Target, an mRNA interferase from Bacteroidota: MVKQYDVYWVDLNPTIGAEMQKIRPCVIVSPKELNIHLDTVIIIPITSAIHGYPYRVGCQLMDRDGEIATDQIRTIDKRRLKSRIATLTTDEIAKLQDILHQMFCE

Starting nanobody: QVQLQESGGGLVQAGGSLRLSCAASGTIRNIIIMGWYRQAPGKEREFVATIGNNGYTSYADSVKGRFTISRDNAKNTVYLQMNSLKPEDTAVYYCAVAVLSPYGFDDLDNYWGQGTQVTVSS

Here is the predicted structure of the unmutated complex.
Amino acid sequence: MVKQYDVYWVDLNPTIGAEMQKIRPCVIVSPKELNIHLDTVIIIPITSAIHGYPYRVGCQLMDRDGEIATDQIRTIDKRRLKSRIATLTTDEIAKLQDILHQMFCE
Amino acid sequence: QVQLQESGGGLVQAGGSLRLSCAASGTIRNIIIMGWYRQAPGKEREFVATIGNNGYTSYADSVKGRFTISRDNAKNTVYLQMNSLKPEDTAVYYCAVAVLSPYGFDDLDNYWGQGTQVTVSS
């Protein structure tokens, strides 16, 4: 079961046949009701290259500082999900929800 | 410092089966993805199959239903069961792994085996 606010290793390679696929951590932001019924999920990539851009959200992942790159939100096929890493903390979720609200509803 | 050792290649008649194995050793911290690629003479290396830590598998269309990838996490070993082999499956098969980098998680470190020859005669 793919759950909202879980973080996965996700294959983001543009083409099949690359020598080794580009795999990056991404947080699932689509709600449970869509995740159950669709072949796709909505994700936001997380980077360890911290830039501090507006609307990006800080987090901790695998004992390292990370940045949730909200500006790179996208839909992907569930077949691109490779392995579950973690779930965001309640504080990280609250910050992300606030920023997404600012981006899309204000 | 990950070393990969492939085995199980060889010569087989069309319609036959082979099972490839690849054992990973060395400084193994976190192998996220294991997989198989192949390269036929005069062609580019192509994706065959991958398997993630949670058992999620991906296959090239040309091998779906005929090839099965599996892994044994305790042994850090990946397998490729190849059934209903065709002459066009003739290639050098390479094992590959993606490992968490010590410098961040934006790019995984990739390691490749030396390859094992699979020849399918008609």
């Amino acid at each position: 079961m793919v759950k909202q606010y879980d973080v996965y290793w996700v294959d983001l390679n543009p083409t099949i046949g690359a020598e080794m696929q580009k795999i990056r951590p991404c947080v699932i932001v689509s709600p449970k009701e869509l995740n159950i019924h669709l072949d796709t999920v909505i994700i936001i990539p997380i980077t360890s290259a911290i830039h501090g851009y507006p609307y990006r959200v800080g987090c901790q992942l695998m004992d390292r500082d990370g940045e949730i790159a909200t500006d790179q939100i996208r839909t992907i096929d569930k077949r691109r999900l490779k392995s579950r890493i973690a779930t965001l903390t309640t504080d990280e979720i609250a910050k992300l929800q606030d920023i997404l609200h600012q981006m899309f509803c204000e | 410092q990950v070393q990969l050792q492939e085995s199980g290649g060889g010569l087989v008649q069309a319609g036959g089966s082979l099972r490839l194995s690849c054992a990973a050793s060395g400084t193994i911290r976190n192998i996220i993805i294991m997989g198989w690629y192949r390269q036929a003479p005069g062609k580019e290396r192509e994706f065959v199959a991958t398997i993630g830590n949670n058992g999620y598998t991906s296959y090239a269309d040309s091998v779906k239903g005929r090839f099965t990838i599996s892994r044994d996490n305790a042994k850090n070993t990946v397998y490729l069961q190849m059934n209903s082999l065709k002459p066009e499956d003739t290639a050098v098969y390479y094992c590959a792994v993606a490992v968490l980098s010590p410098y961040g998680f934006d790019d995984l470190d990739n390691y490749w085996g030396q390859g094992t020859q699979v020849t399918v005669s008609s």

The site spanned the target's strand residues W9, I23, P25 and K82 and loops around M20 and S48. The nanobody, numbered sequentially along its chain, approached mainly through CDR3: F105 lay among the target's P25, I46, L61 and their neighbors, and D106 hydrogen-bonded to the target's T47, S48 and A49. CDR1 met the target's W9 and I23, CDR2 reached its K82, and the framework touched its G17 and M20. All structures here were computed, so every effect on binding is a prediction rather than a measurement.

The first design combined Y56R in CDR2 with D106Y in CDR3 and ranked far lower than the starting nanobody. Y56 had rested against the target's K82 and bonded to its K78 backbone, while D106 had tied down the T47–A49 segment. The variant could not be placed reliably. A bulky ring probably cannot stand in for that compact carboxylate, though either swap could have been responsible.

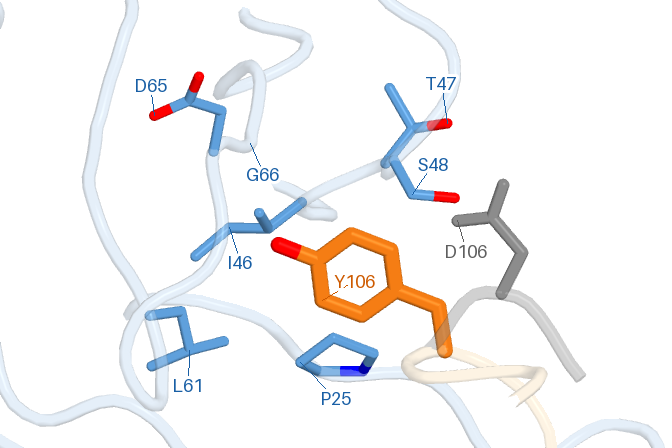
D106Y beside the target's I46, T47 and S48, with the old side chain gray, the new one orange and target residues blue. Dashes in these pictures mark polar contacts in a single prediction; the text follows the consensus of the predictions, so the two can differ.

I28T and I33L, both in CDR1, were predicted to improve binding. Position 28 made no consistent contact as either residue, and L33 met the target's I23 and K82 just as isoleucine had. The binder's D106 added contact with the target's S48, but the contacts offered little explanation. This design became the incumbent, the one on which further swaps were made.

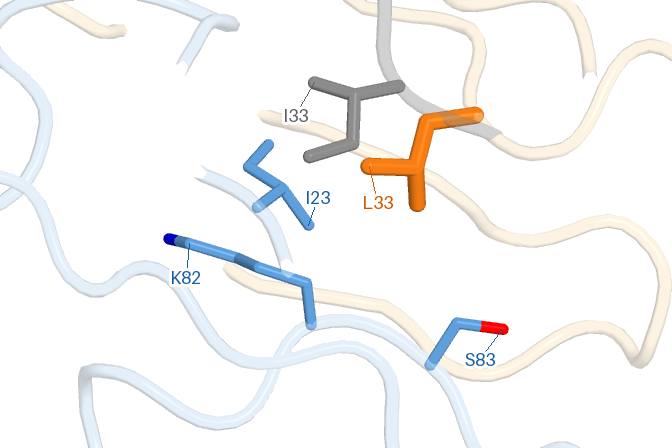
I33L with the target's I23, K82 and S83.

With P102S and N110R in CDR3, the design scored below the incumbent. S102 kept proline's backbone hydrogen bond to the target's R64, but the binder's adjacent S101 lost its own. R110 extended from the target's M20 to Q21 without forming a hydrogen bond. Removing proline may have loosened the loop, or arginine may have suited the methionine surface poorly.

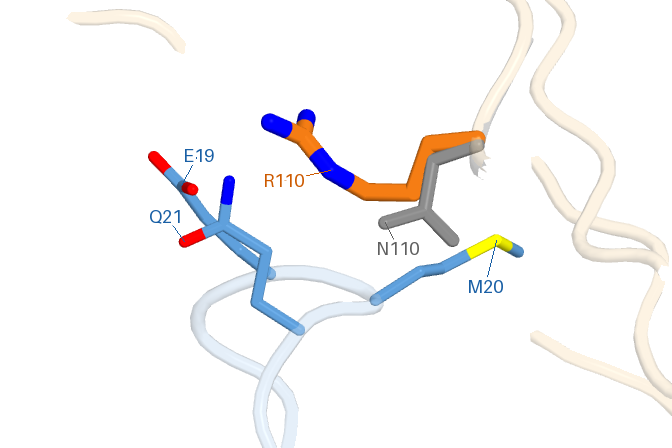
N110R with the target's E19, M20 and Q21.

G52N in CDR2 and G104L in CDR3 together were predicted to impair binding severely. The glycines had only grazed the target, G52 at K82 and S83 and G104 at S48 and R64, and the variant had no dependable binding mode. Glycine permits close approach and unusual backbone angles, either of which an added side chain might have prevented.

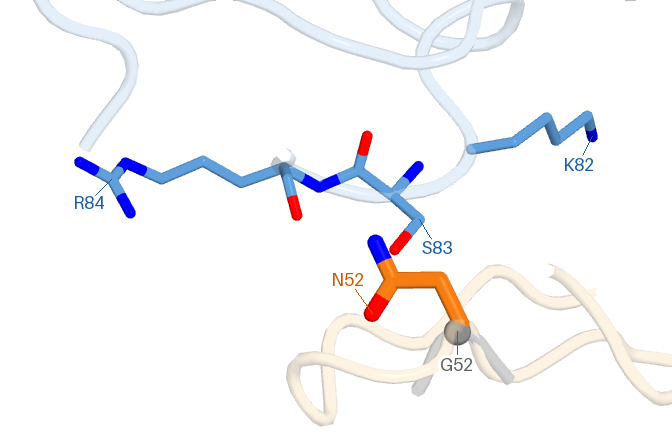
G52N, laid onto the earlier design's pose, near the target's K82, S83 and R84.

Pairing N54Y in CDR2 with L108I in CDR3 gave a design that ranked lower. Tyrosine gave up N54's hydrogen bond to the target's R84 backbone and merely brushed I85. I108 still met the target's W9 but no longer I23, perhaps because isoleucine branches closer to the backbone. The binder's S58 and D61 also lost polar links to the target's K82 and R79.

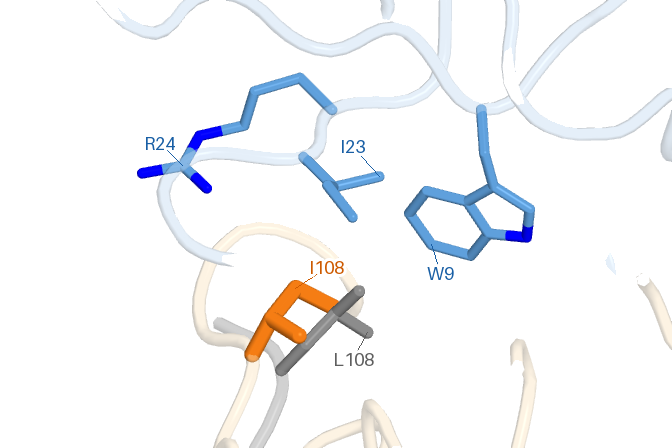
L108I with the target's W9, I23 and R24.

The design carrying Y56S and N110Y scored far above the incumbent and replaced it. Y56 had by then been lying against the target's Y8, K82 and S83; serine kept the S83 contact and hydrogen-bonded to the R84 backbone. N110 had touched only the target's M20, whereas tyrosine covered M20, Q21 and I23 and bonded to the backbone of K22 and I23. The binder's R45 also gained a salt bridge to the target's E19. Both swaps reached backbone groups, a plausible source of the gain, but their shares could not be separated.

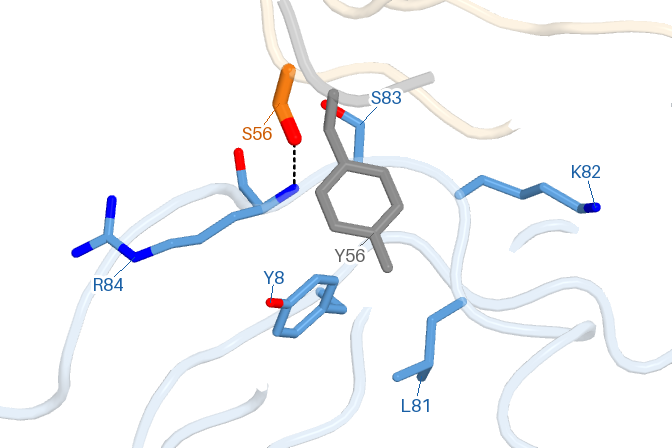
Y56S with the target's Y8 and L81 through R84.

D106T with L108F, both in CDR3, ranked far lower. D106 had been bonded along the target's T47–A49 segment and L108 had rested on its W9 and I23; after the swaps, no trustworthy complex emerged. Threonine lacks aspartate's charge and paired oxygen acceptors, and phenylalanine may have been too large for leucine's place.

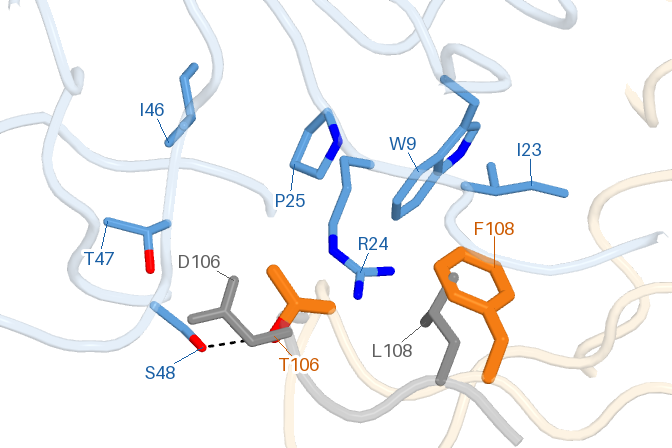
D106T and L108F with the target's W9, I23, T47 and S48.

Next came I32V in CDR1 and Y103R in CDR3, which were predicted to improve binding. Valine kept isoleucine's contact with the target's W9, and position 103 stayed peripheral, near the target's R64 and now S48. Elsewhere, the binder's G52 gained a backbone hydrogen bond to the target's S83 and its F105 reached W9, while its L108 left I23. Any benefit seemed indirect. Both swaps were carried into the new incumbent.

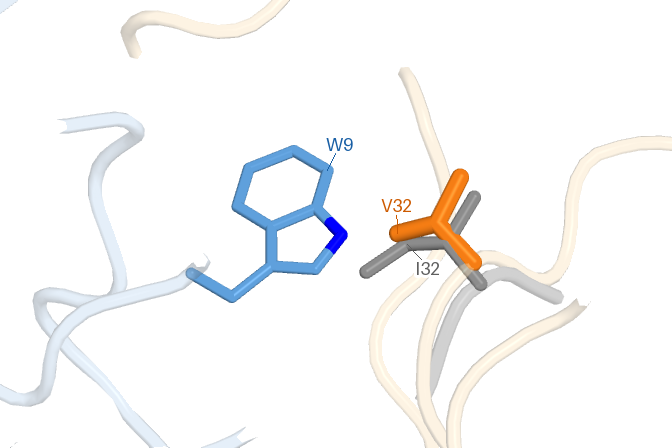
I32V beside the target's W9.

L108P and Y110D dropped the design far below the incumbent. Proline still met the target's W9 and even reached I23, but D110 retained only M20, losing tyrosine's wider coverage and its bonds to the K22 and I23 backbone. The binder's D106 also lost a salt bridge to the target's R24. Removing the ring looked costly, and proline may have distorted CDR3 as well.

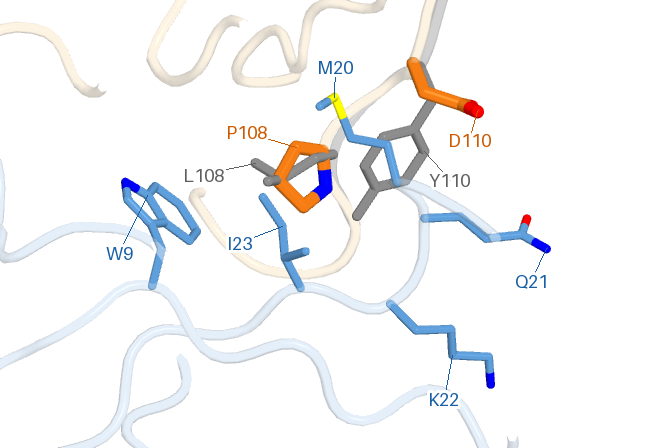
Y110D and L108P with the target's W9 and M20 through I23.

Combining the reversion V32I with S56R was predicted to impair binding sharply. Position 32 touched the target's W9 either way. Arginine abandoned serine's hydrogen bonds to the target's S83 and R84 for contacts at L81 and K82, and the binder's T50 lost its bond to the K82 backbone. A long, positive side chain probably fitted badly along this lysine- and arginine-rich stretch.

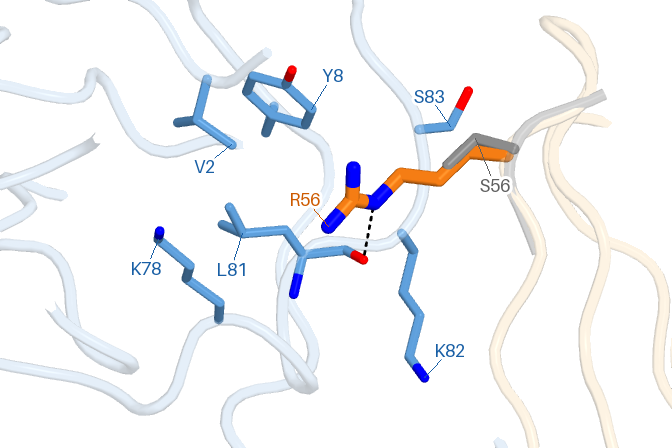
S56R near the target's Y8, L81, K82 and S83, with the old binder laid onto the new pose.

A design with G35Q in CDR1 and F105D in CDR3 also ranked far lower. G35 had skimmed the target's M20, and glutamine found no stable partner. F105 had filled a largely hydrophobic pocket lined by the target's W9, P25, I46, L61 and M62; aspartate kept only the backbone hydrogen bond to S48, and the nanobody shifted. Trading that ring for a small charged group was the likelier cause.

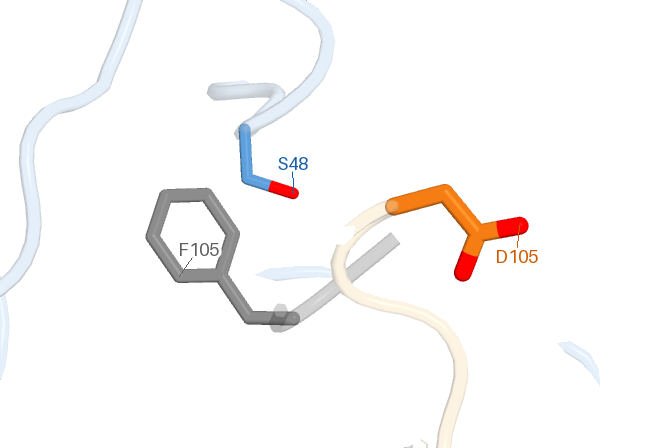
F105D near the target's S48, with the old binder laid onto the new pose.

N54H and P102Y left predicted binding essentially unchanged, and the incumbent stayed. Histidine lost the hydrogen bond to the target's R84 backbone and only grazed I85, while position 102 remained at the fringe of the target's R64. Both positions appeared to have room for a ring, and the N54 bond seemed dispensable.

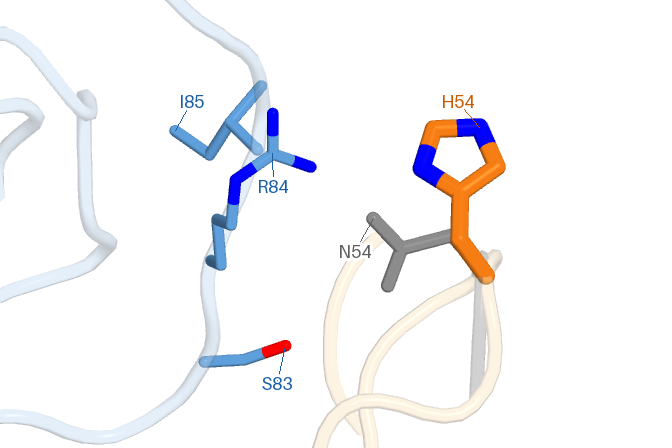
N54H with the target's S83, R84 and I85.

V32I, this time with T50M in CDR2, scored level with the incumbent and was not kept. Isoleucine again met the target's W9. Methionine exchanged threonine's hydrogen bond to the target's K82 backbone for contact with M20, I23 and K82. Added hydrophobic contact may have balanced the lost bond, and the result suggested that V32I had not driven the earlier drop with S56R.

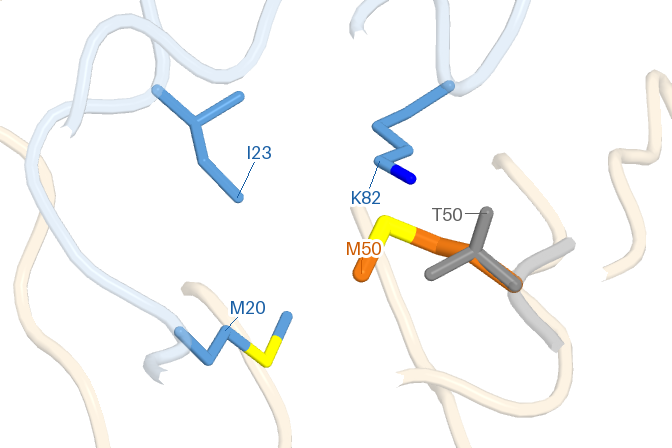
T50M with the target's M20, I23 and K82.

The CDR2 swaps S56D and S58H were predicted to impair binding. D56 kept the bond to the target's R84 backbone, but the backbone bonds from binder positions 56 and 52 to S83 disappeared. H58 traded serine's bond to the target's L81 backbone for bonds to R79 and K82. Even with a negative charge facing a basic stretch, the larger residues apparently disturbed CDR2's close fit.

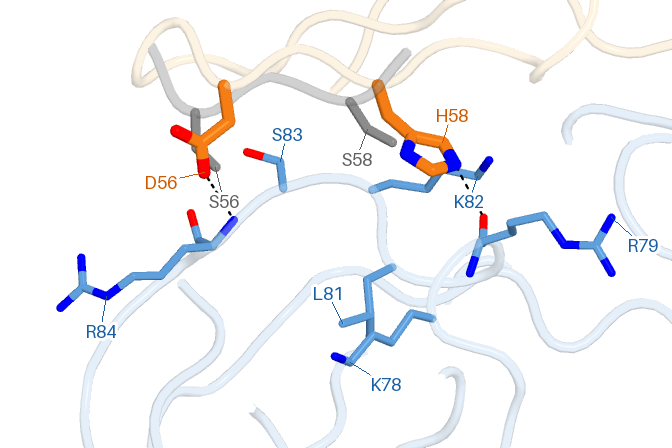
S56D and S58H with the target's R79 and L81 through R84.

S56Q plus L108V scored far below the incumbent. Glutamine still bonded to the target's R84 backbone, and valine still touched its W9. However, the binder's positions 56 and 52 lost their bonds to the target's S83, and T50 and S58 lost theirs to the K82 and L81 backbone. The longer side chain at 56 may have displaced CDR2, although shortening L108 could have contributed.

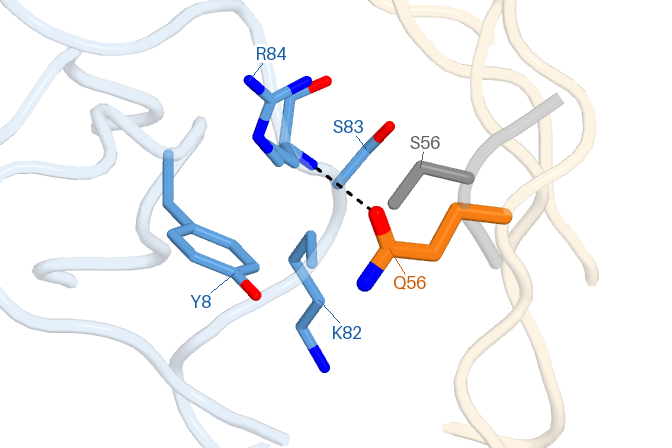
S56Q with the target's Y8, K82, S83 and R84.

With N54S and Y110F, the design ranked lower. S54 preserved the hydrogen bond to the target's R84 backbone. F110 covered the target's M20, Q21 and I23 as tyrosine had, but without a hydroxyl it made no bonds to the K22 and I23 backbone. That loss was the clearest change, suggesting that the ring alone was insufficient.

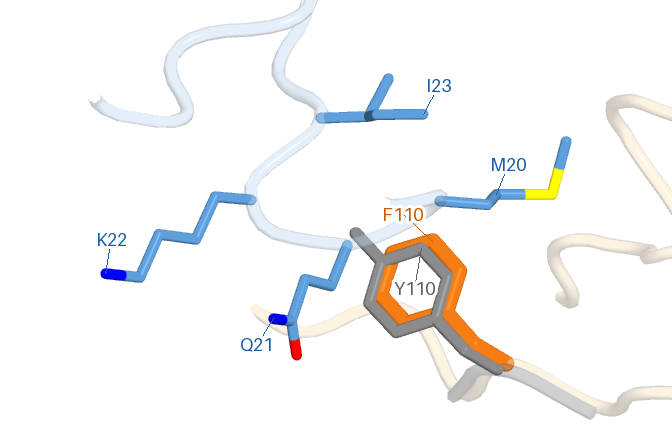
Y110F with the target's M20, Q21, K22 and I23.

A96M and L100D, both in CDR3, were predicted to impair binding. M96 touched the target's M20, as alanine had, while D100 turned leucine's contact with the target's R64 into a salt bridge. The binder's L33 lost the target's M20, and its F105 lost W9. Methionine may have crowded the M20 region, and the new charge pair may not have repaid the cost of shedding water.

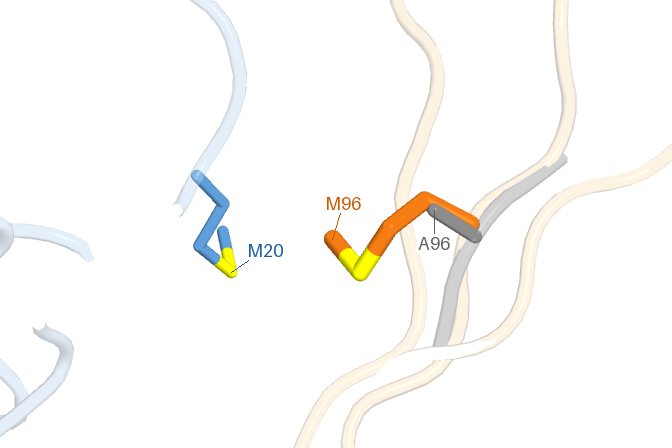
A96M beside the target's M20.

Swapping in L100W and F105M produced a design that scored below the incumbent. Tryptophan spread from the target's R64 onto W9, L61, M62 and I85. M105 kept much of the pocket but lost W9, M62 and R64, reaching D65 and G66 instead. The nanobody shifted, and its framework Y37 and F47 lost links to the target's G17–E19 segment. Broader local contact seemingly came at the expense of the overall fit.

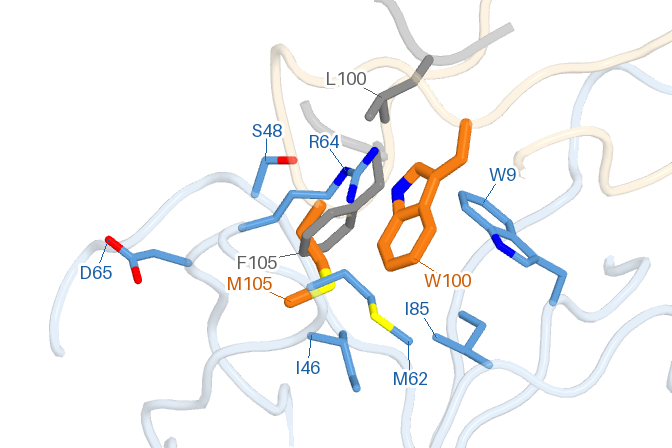
F105M and L100W with the target's W9, I46, S48, M62 and R64.

G52Y with Y110L ranked lower. Y52 lay against the target's I23, K82 and S83 but lost glycine's backbone bond to S83. L110 kept the target's M20 and Q21 while losing I23 and the bonds to the K22 and I23 backbone, and framework contacts at G17–E19 were rearranged. Once more, extra hydrophobic contact did not appear to compensate for lost backbone hydrogen bonds.

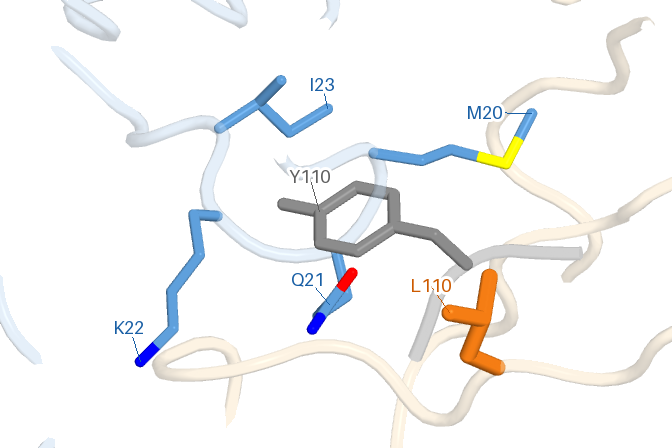
Y110L with the target's M20, Q21, K22 and I23.

The best design overall carried I28T, I32V, I33L, Y56S, Y103R and N110Y. It ranked far higher than the starting nanobody, with a confidently modeled interface.

Final nanobody: QVQLQESGGGLVQAGGSLRLSCAASGTTRNIVLMGWYRQAPGKEREFVATIGNNGSTSYADSVKGRFTISRDNAKNTVYLQMNSLKPEDTAVYYCAVAVLSPRGFDDLDYYWGQGTQVTVSS

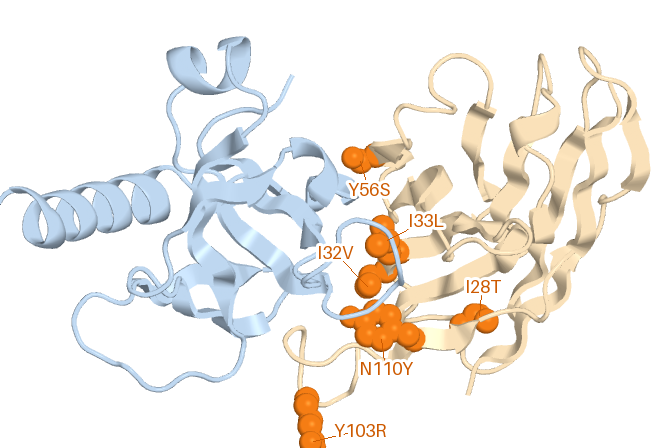
The final complex, with the target pale blue, the binder pale orange and side chains that differ from the start as orange spheres.

Because the swaps came in pairs, preferences at single positions remained inferences. In CDR3, the predictions favored phenylalanine at 105 for the target's P25/I46/L61 pocket, aspartate at 106 for its R24 and T47–A49 segment, and leucine at 108 against its W9. At 110 they favored tyrosine, with a ring to cover the target's M20–I23 stretch and a hydroxyl to bond to its backbone. In CDR2, they favored small residues, notably G52, S56 and S58, running closely along the target's L81–R84 backbone. The binder's L33, Y37 and A96 gathered around the target's M20, with F47 against G17, while positions 54 and 102 appeared more tolerant.

The predictions disfavored designs that enlarged S56, put side chains on the glycines at 35, 52 or 104, or replaced F105, D106, L108 or Y110. A new salt bridge or a broader hydrophobic contact was not enough when the backbone hydrogen bonds or the existing fit suffered.